The target is the Hpt domain-containing protein from Pseudomonas aeruginosa.

Target sequence: MEAITGGEPAALQRLLETLLASSRDDRTRLAELLELADLQGVAELAHRIKGAARVVGSSLLVESCSCLEKACQNPSESSERIANLASSLEGRLSAFEISISTELAKL

Starting nanobody, numbered sequentially along the chain: QVQLVESGGGSVQAGGSLRLSCAASGKTGSSYVMGWFRQAPGKEREGVAALTSNGIFAYYADSVKGRFTVSLDNAKNTVYLQMNSLKPEDTALYYCAASREPGVRRLLRGSADYWGQGTQVTVSA

A model of the two together, with the target as the first chain:
């Protein structure tokens, strides 16, 4: 995980709190959209997560979001492939949350 | 100015449960972390559990992990400490605390701006 703020513990805690809350919400929303088979919604969510991932500098999240977004937009893509990419994104969000929690615990 | 008032203390047998409450009044929006401390007779006060002020992240002392849970009810400005599987060693005066400075671990080392008066917890064998 890449540090976003350089010097103020207060600003850092607020950022980490926001990132943790957002990531947990994103995992919940991803699961909901997949259950509804709402591939347009999944693509839009992946796009939004990708934007946040760029701000925090997580190339692994950016790549995972890009792959899922593209797969959801491809009419020829199998449901199995989409499910696998979504599972991979969920796992990377979970790992990101562990990293955030580790940084919160250091404060 | 923030005032913290604890409640929920009492006596229980070992293995029992208690839930402590800490009601906050005043300007709570400037706090970054809130938590619980305890002090047993003849011992130094020790940090027990803390959470970030939005409730999203909690940190626990090793001695209470898995048995105690700290949580926040934003609507009531109340922090809870759920204490399960209580042991005689948990007998102490329990204090609520909050800080205007960040860091759950910093709070648990005793860096707090606001303290409650404490509530007694007694666990008999």
């Amino acid at each position: 995980m890449e540090a976003i703020t350089g010097g103020e513990p207060a600003a850092l805690q607020r950022l980490l709190e926001t990132l943790l809350a957002s990531s947990r919400d994103d995992r919940t929303r991803l699961a909901e959209l997949l259950e509804l088979a709402d591939l347009q919604g999944v693509a839009e969510l992946a796009h939004r997560i990708k934007g946040a991932a760029r701000v925090v500098g997580s190339s692994l999240l950016v790549e995972s979001c890009s792959c899922l977004e593209k797969a959801c937009q491809n009419p020829s893509e199998s449901s199995e492939r989409i499910a696998n990419l979504a599972s991979s994104l969920e796992g990377r969000l979970s790992a990101f949350e562990i990293s955030i929690s580790t940084e919160l615990a250091k404060l | 100015q923030v005032q913290l008032v604890e409640s929920g203390g009492g006596s229980v047998q070992a293995g029992g449960s208690l839930r402590l409450s800490c009601a906050a009044s005043g300007k709570t929006g400037s706090s970054y972390v809130m938590g619980w401390f305890r002090q047993a007779p003849g011992k130094e006060r020790e940090g027990v559990a803390a959470l970030t002020s939005n409730g999203i992240f909690a940190y626990y002392a090793d001695s209470v992990k898995g048995r105690f849970t700290v949580s926040l009810d934003n609507a009531k400005n109340t922090v809870y400490l759920q204490m399960n599987s209580l042991k005689p060693e948990d007998t102490a005066l329990y204090y609520c605390a909050a800080s205007r400075e960040p860091g759950v671990r910093r709070l648990l080392r005793g860096s707090a701006d606001y303290w409650g008066q404490g509530t007694q917890v007694t666990v008999s064998a």

All structures and binding effects described here come from computation, and none has been measured.

Q: What happens with N54S, in the nanobody's CDR2?

A: Predicted affinity rises, and this mutant becomes the template, the design on which further substitutions are made. Asn54 rests against the target's Glu17, whereas Ser54 forms a hydrogen bond with it. A short hydroxyl side chain seems well placed to donate to that carboxylate. The gain comes even though the binder's Tyr32 loses its packing against target Gln13 and Arg14, and its Ile56 stops packing against Arg24.

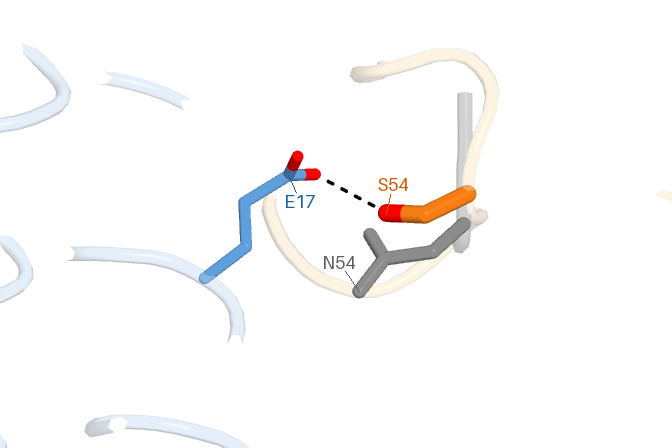
N54S beside Glu17, with the old side chain in gray, the new one in orange and the target in blue. Dashes in these pictures mark polar contacts in a single prediction; the text follows the consensus of the predictions, so the two can differ.

Q: How does Y32M, in CDR1, compare with the template?

A: Predicted binding is weaker. Tyr32 lies against the target's Ala10 and hydrogen-bonds through its backbone to Gln13. Met32 only grazes Gln13, and the neighboring binder residue Ser31 picks up a backbone bond to it. In this setting, the flexible methionine appears to hold the loop against the helix less well than the ring does.

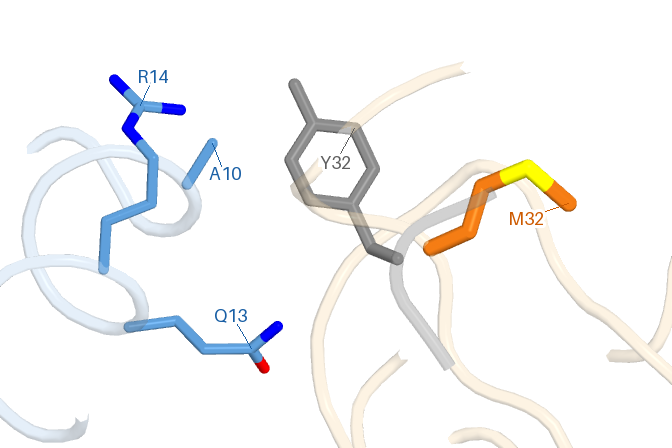
Y32M with target residues Ala10, Gln13 and Arg14.

Q: What does F57W do in CDR2?

A: Predicted affinity falls sharply. Phe57 bridges two helical stretches of the target, touching Leu20 on one and Ser101, Leu104 and Ala105 on the other. With tryptophan, the nanobody has no reliable modelled position on the target. The larger indole may be a poor fit for this mostly nonpolar patch.

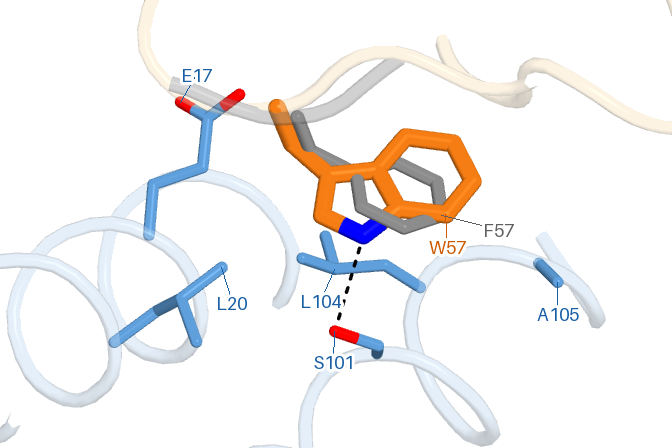
F57W among target residues Glu17, Leu20, Ser101, Leu104 and Ala105.

Q: How does T52S/F57I/G110D fare, with two substitutions in CDR2 and one in CDR3?

A: It scores far below the template, and no convincing complex emerges. In the template, Thr52 packs against the target's Gln13 and Glu17 and hydrogen-bonds to the latter, while Gly110 makes no lasting contact. Serine keeps the hydroxyl but drops a methyl group, isoleucine replaces the flat ring at 57 with a branched chain, and aspartate adds a charge. Their effects cannot be separated.

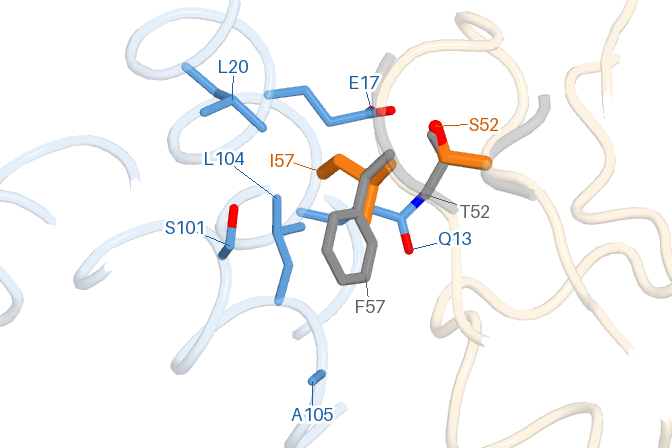
T52S and F57I laid onto the template's pose, near target Gln13, Glu17, Leu20 and Leu104.

Q: What about Y32S/I56F, spanning CDR1 and CDR2?

A: Computed binding goes down steeply. Ser32 keeps the backbone bond to the target's Gln13 but no longer covers Ala10. Ile56 lies across target Glu17, Leu20 and Ala21, whereas Phe56 packs only on Ala21, though its backbone bond to Arg24 survives. In CDR3, the binder's Arg105 and Arg106 also lose their backbone bonds to target Leu107. The combined changes may shift how the whole nanobody sits.

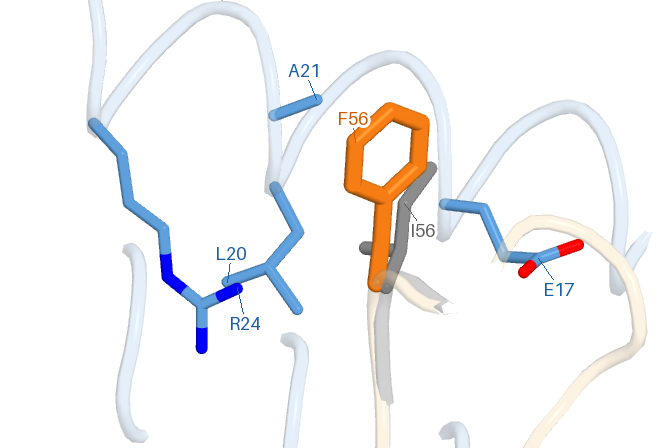
I56F with target residues Glu17, Leu20, Ala21 and Arg24.

Q: What comes of I56M/F57Y, at adjacent CDR2 positions?

A: Predicted affinity is much lower, and the binding mode becomes uncertain. Methionine trades the compact branching of Ile56 for a longer, more mobile chain. Tyrosine keeps the ring of Phe57 but brings a hydroxyl to the patch around the target's Leu20 and Leu104, where it could be costly to bury. Either substitution, or both, could be responsible.

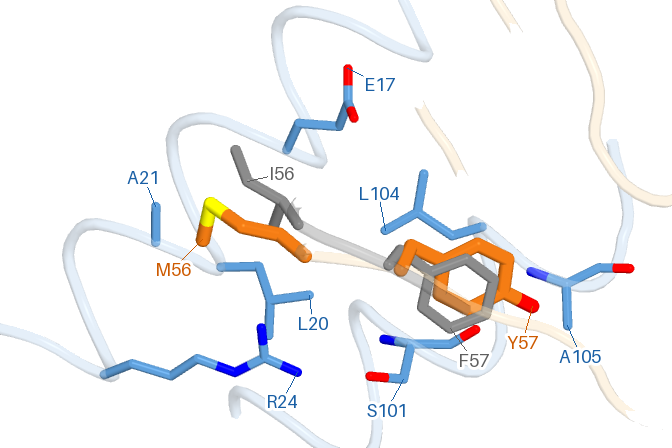
I56M/F57Y laid onto the template's pose, with target Glu17, Leu20, Ala21, Arg24 and Leu104 among the residues drawn.

Q: What is the effect of V104A, in CDR3?

A: Predicted binding is far weaker, with no dependable placement on the target. The binder's Val104 only brushes target Leu104, Ala105 and Leu107, so direct contacts hardly explain a loss this large. Valine may instead support the shape of CDR3, whose residues on either side bond to the target.

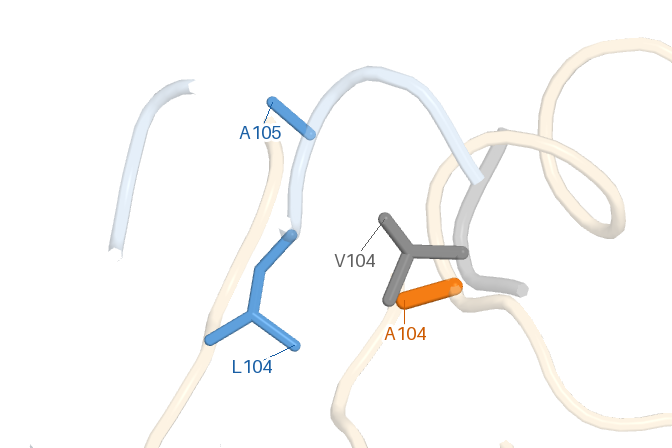
V104A laid onto the template's pose, beside target Leu104 and Ala105.

Q: How does P102M, also in CDR3, turn out?

A: The mutant scores far below the template. Pro102 nestles against the target's Pro9, Ala10 and Gln13, but with methionine the complex cannot be modelled with confidence. Proline offers a compact nonpolar surface and restrains the backbone, and a long flexible side chain probably reproduces neither feature.

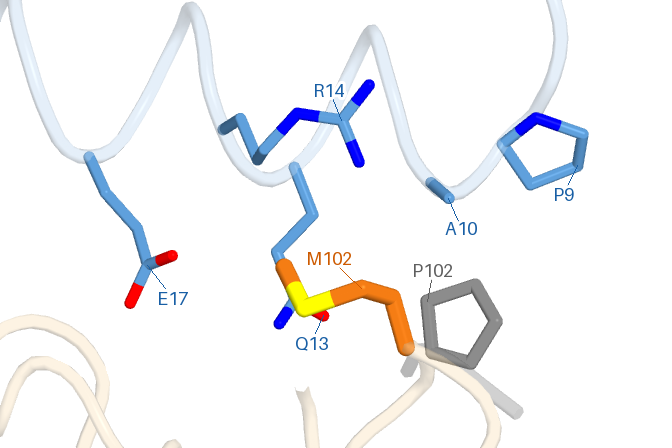
P102M laid onto the template's pose, near target Pro9, Ala10 and Gln13.

Q: What does Y32V do in CDR1?

A: Predicted affinity falls. Val32 retains the backbone bond to the target's Gln13, which needs no particular side chain, but loses the packing that tyrosine makes on Ala10. The backbone bonds from the binder's Arg105 and Arg106 to target Leu107 also disappear. Valine may be too short to cover Ala10, with consequences that reach across the interface.

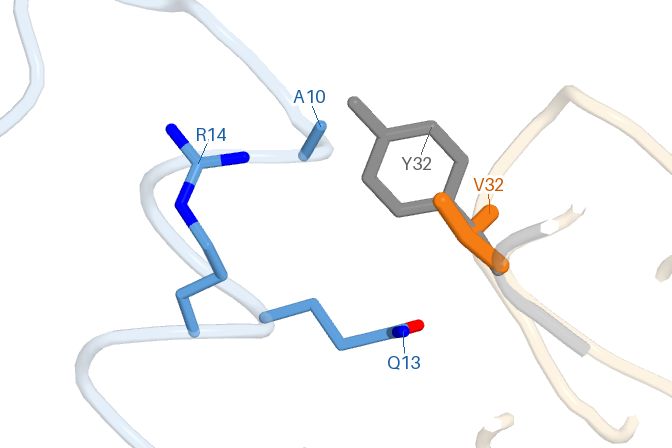
Y32V with target residues Ala10, Gln13 and Arg14.

Q: And F57T, in CDR2?

A: Computed binding goes down by a wide margin, and the nanobody finds no well-defined position. Threonine is small and partly polar, so it is unlikely to span the target's Leu20, Leu104 and Ala105 as phenylalanine does. Taken with the tryptophan result, this suggests that the patch is selective about size and shape.

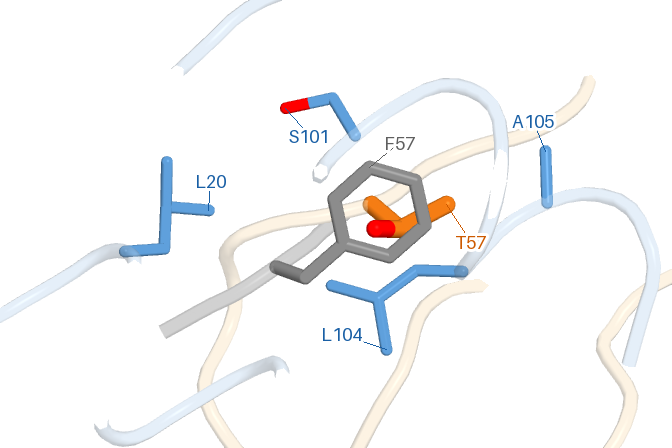
F57T with target residues Leu20, Ser101, Leu104 and Ala105.

Q: How does P102V, in CDR3, compare?

A: Predicted affinity is far lower, again without a trustworthy complex. Valine is nonpolar and close to proline in size, yet it does not stand in for it against the target's Pro9, Ala10 and Gln13. Since methionine also fares badly, the ring's shape or its hold on the backbone probably matters more than hydrophobicity alone.

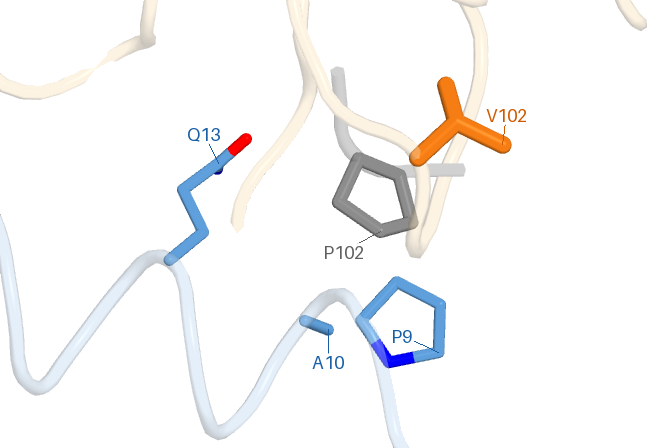
P102V with target residues Pro9, Ala10 and Gln13.

Q: What happens with G103Y, the next position along CDR3?

A: Predicted binding is much weaker, and the docking geometry is unresolved. Gly103 hydrogen-bonds through its backbone to the target's Gln13. Having no side chain, glycine can approach closely and adopt backbone angles that strain other residues. A tyrosine could crowd the target or distort this turn.

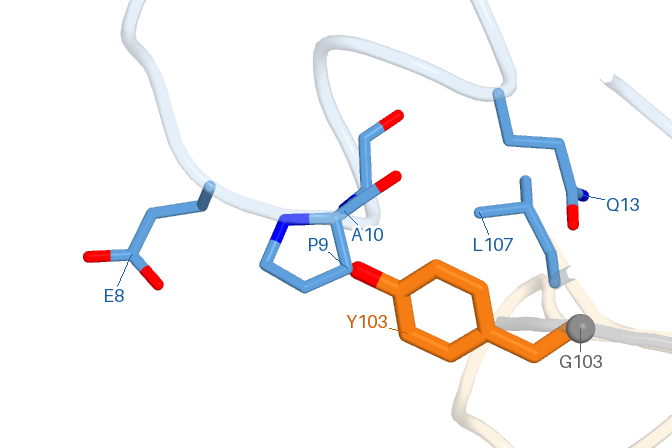
G103Y laid onto the template's pose, with target Glu8, Pro9, Ala10, Gln13 and Leu107.

Q: How does I56V/Y59T, both in CDR2, fare?

A: It scores above the template and replaces it, so both substitutions join N54S. Val56 keeps the packing on the target's Glu17 and Leu20 and the backbone bond to Arg24, but gives up Ala21. Thr59 has no sustained contact, whereas Tyr59 leans on target Ala105. The contacts offer no direct explanation for the gain. Smaller neighbors might let the binder's Phe57 settle more comfortably, but neither substitution is tested alone.

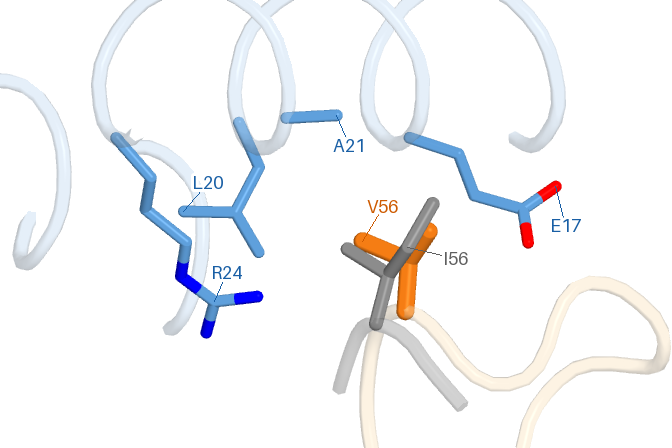
I56V with target residues Glu17, Leu20, Ala21 and Arg24.

Q: What does Y32M/A58T, in CDR1 and CDR2, do to this template?

A: Predicted affinity falls a long way, and no credible binding mode remains. Tyr32 supplies packing on the target's Ala10 and a backbone bond to Gln13, while Ala58 has no consistent contact. A bulkier, branched threonine might disturb the adjacent Phe57. However, Y32M is unfavorable by itself on the earlier template, so the loss cannot be assigned to A58T alone.

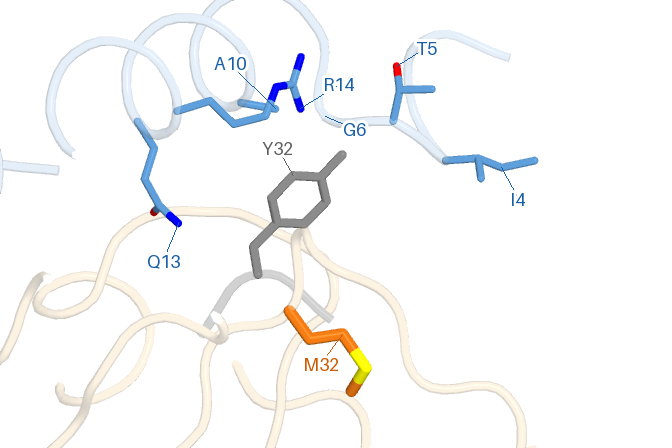
Y32M laid onto the template's pose, near target Ala10, Gln13 and Arg14.

Q: What about F57I/R105I, in CDR2 and CDR3?

A: Computed binding goes down heavily, leaving the nanobody's placement in doubt. In the template, Arg105 lies along the target's Lys106 and forms a backbone-to-backbone hydrogen bond with Leu107. Isoleucine could in principle keep that bond, but it is shorter and branches near the backbone. The mutant also lacks the Phe57 ring over target Leu20 and Leu104, so it says little about position 105 on its own.

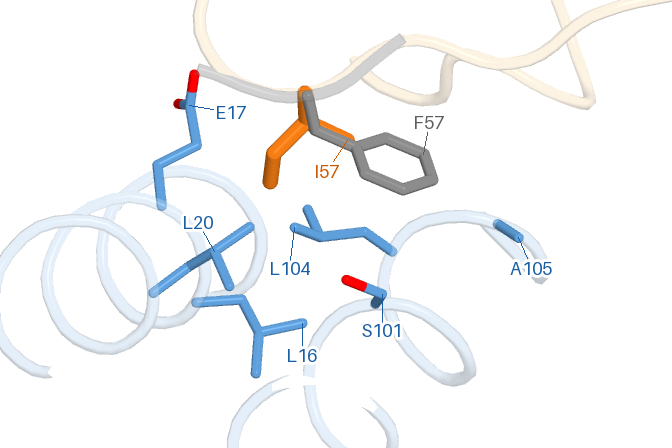
F57I laid onto the template's pose, near target Leu20, Ser101, Leu104 and Ala105.

Q: How does V56T/F57P/P102N, across CDR2 and CDR3, turn out?

A: It scores far below the template and yields no reliable complex. Threonine resembles Val56 in shape but puts a hydroxyl near the target's Leu20. Proline removes the aromatic ring at 57, and asparagine replaces the rigid Pro102 facing target Pro9 and Ala10. Packing could plausibly suffer at each site, and their shares are unknown.

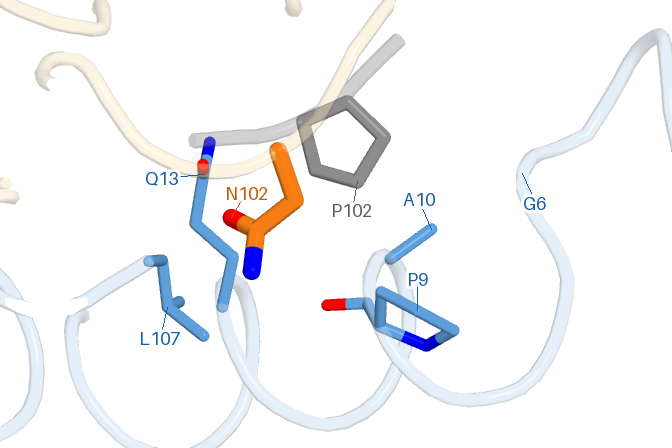
P102N laid onto the template's pose, near target Pro9, Ala10 and Gln13.

Q: What does F57P do by itself in CDR2?

A: Predicted binding is far weaker, and the model again cannot place the nanobody with confidence. Proline lacks the reach to cover the target's Leu20, Ser101, Leu104 and Ala105, and it may also bend CDR2. This substitution alone is enough for a large loss, so the preceding mutant is no clear test of V56T or P102N.

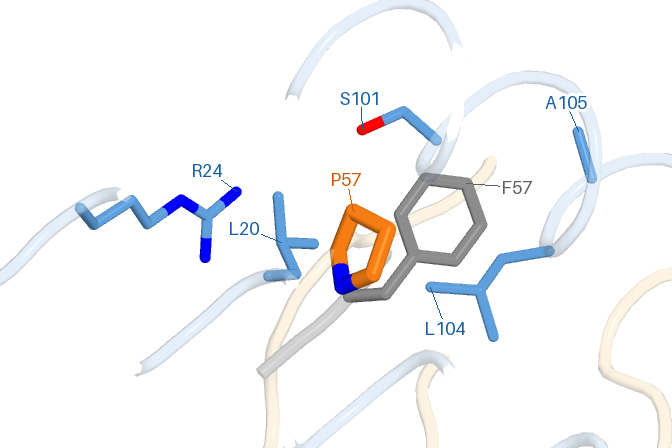
F57P laid onto the template's pose, with target Leu20, Arg24, Ser101, Leu104 and Ala105.

Q: What comes of S31T/Y32M/R100T, in CDR1 and CDR3?

A: Predicted affinity rises, and the mutant becomes the template. Here Met32 keeps both the packing on the target's Ala10 and the backbone bond to Gln13. Position 31 has no stable contact before or after, and Thr100 gives up the glancing touch that Arg100 makes on target Ile4, so no new contact accounts for the gain. Y32M is unfavorable in its other settings, which suggests that the threonines help accommodate it or outweigh its cost. No single substitution can take the credit.

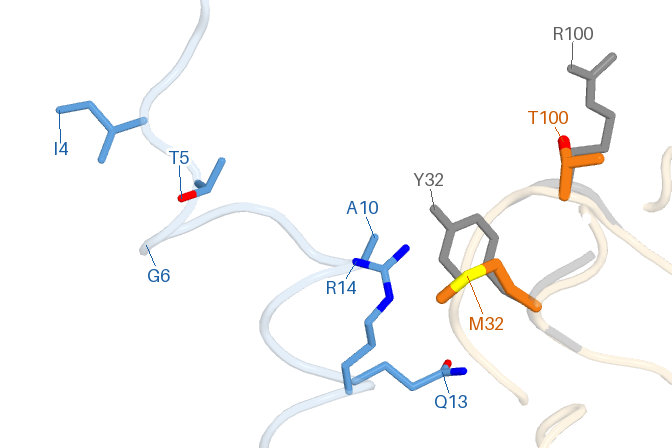
Y32M and R100T with target residues including Ile4, Ala10, Gln13 and Arg14.

Q: Which design is best overall?

A: The last template, S31T/Y32M/N54S/I56V/Y59T/R100T, scores far above the starting nanobody, with moderate confidence in its predicted interface.

Final sequence: QVQLVESGGGSVQAGGSLRLSCAASGKTGSTMVMGWFRQAPGKEREGVAALTSSGVFATYADSVKGRFTVSLDNAKNTVYLQMNSLKPEDTALYYCAASTEPGVRRLLRGSADYWGQGTQVTVSA

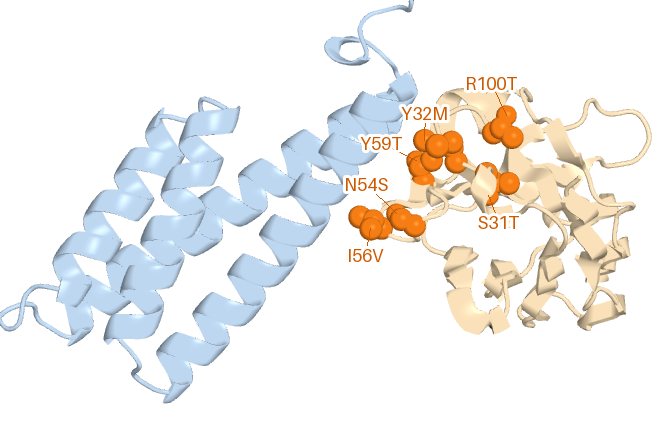
The final complex, with the target in pale blue, the binder in pale orange and the side chains that differ from the start as orange spheres.

Q: What does this target want from a binder?

A: The predictions favor phenylalanine at binder position 57, covering the target's Leu20, Ser101, Leu104 and Ala105. Around it, they favor small hydroxyl side chains, Thr52 and Ser54, that hydrogen-bond to target Glu17, and a compact aliphatic residue at 56 that packs on Glu17 and Leu20 while its backbone bonds to Arg24.

In CDR3, they favor Pro102 against the target's Pro9, Ala10 and Gln13, Gly103 for its backbone bond to Gln13, and Val104, perhaps for loop support. The binder's Arg105 and Arg106 hold target Leu107 through their backbones, although the need for arginine itself is not established. Position 32 appears to need a side chain that covers target Ala10, either tyrosine or, in a suitable setting, methionine.

The predictions argue against replacing Phe57 or Pro102, adding bulk at 103, trimming Val104 or putting a short side chain at 32. Longer or aromatic residues at 56 also look unpromising, though they appear only alongside other substitutions.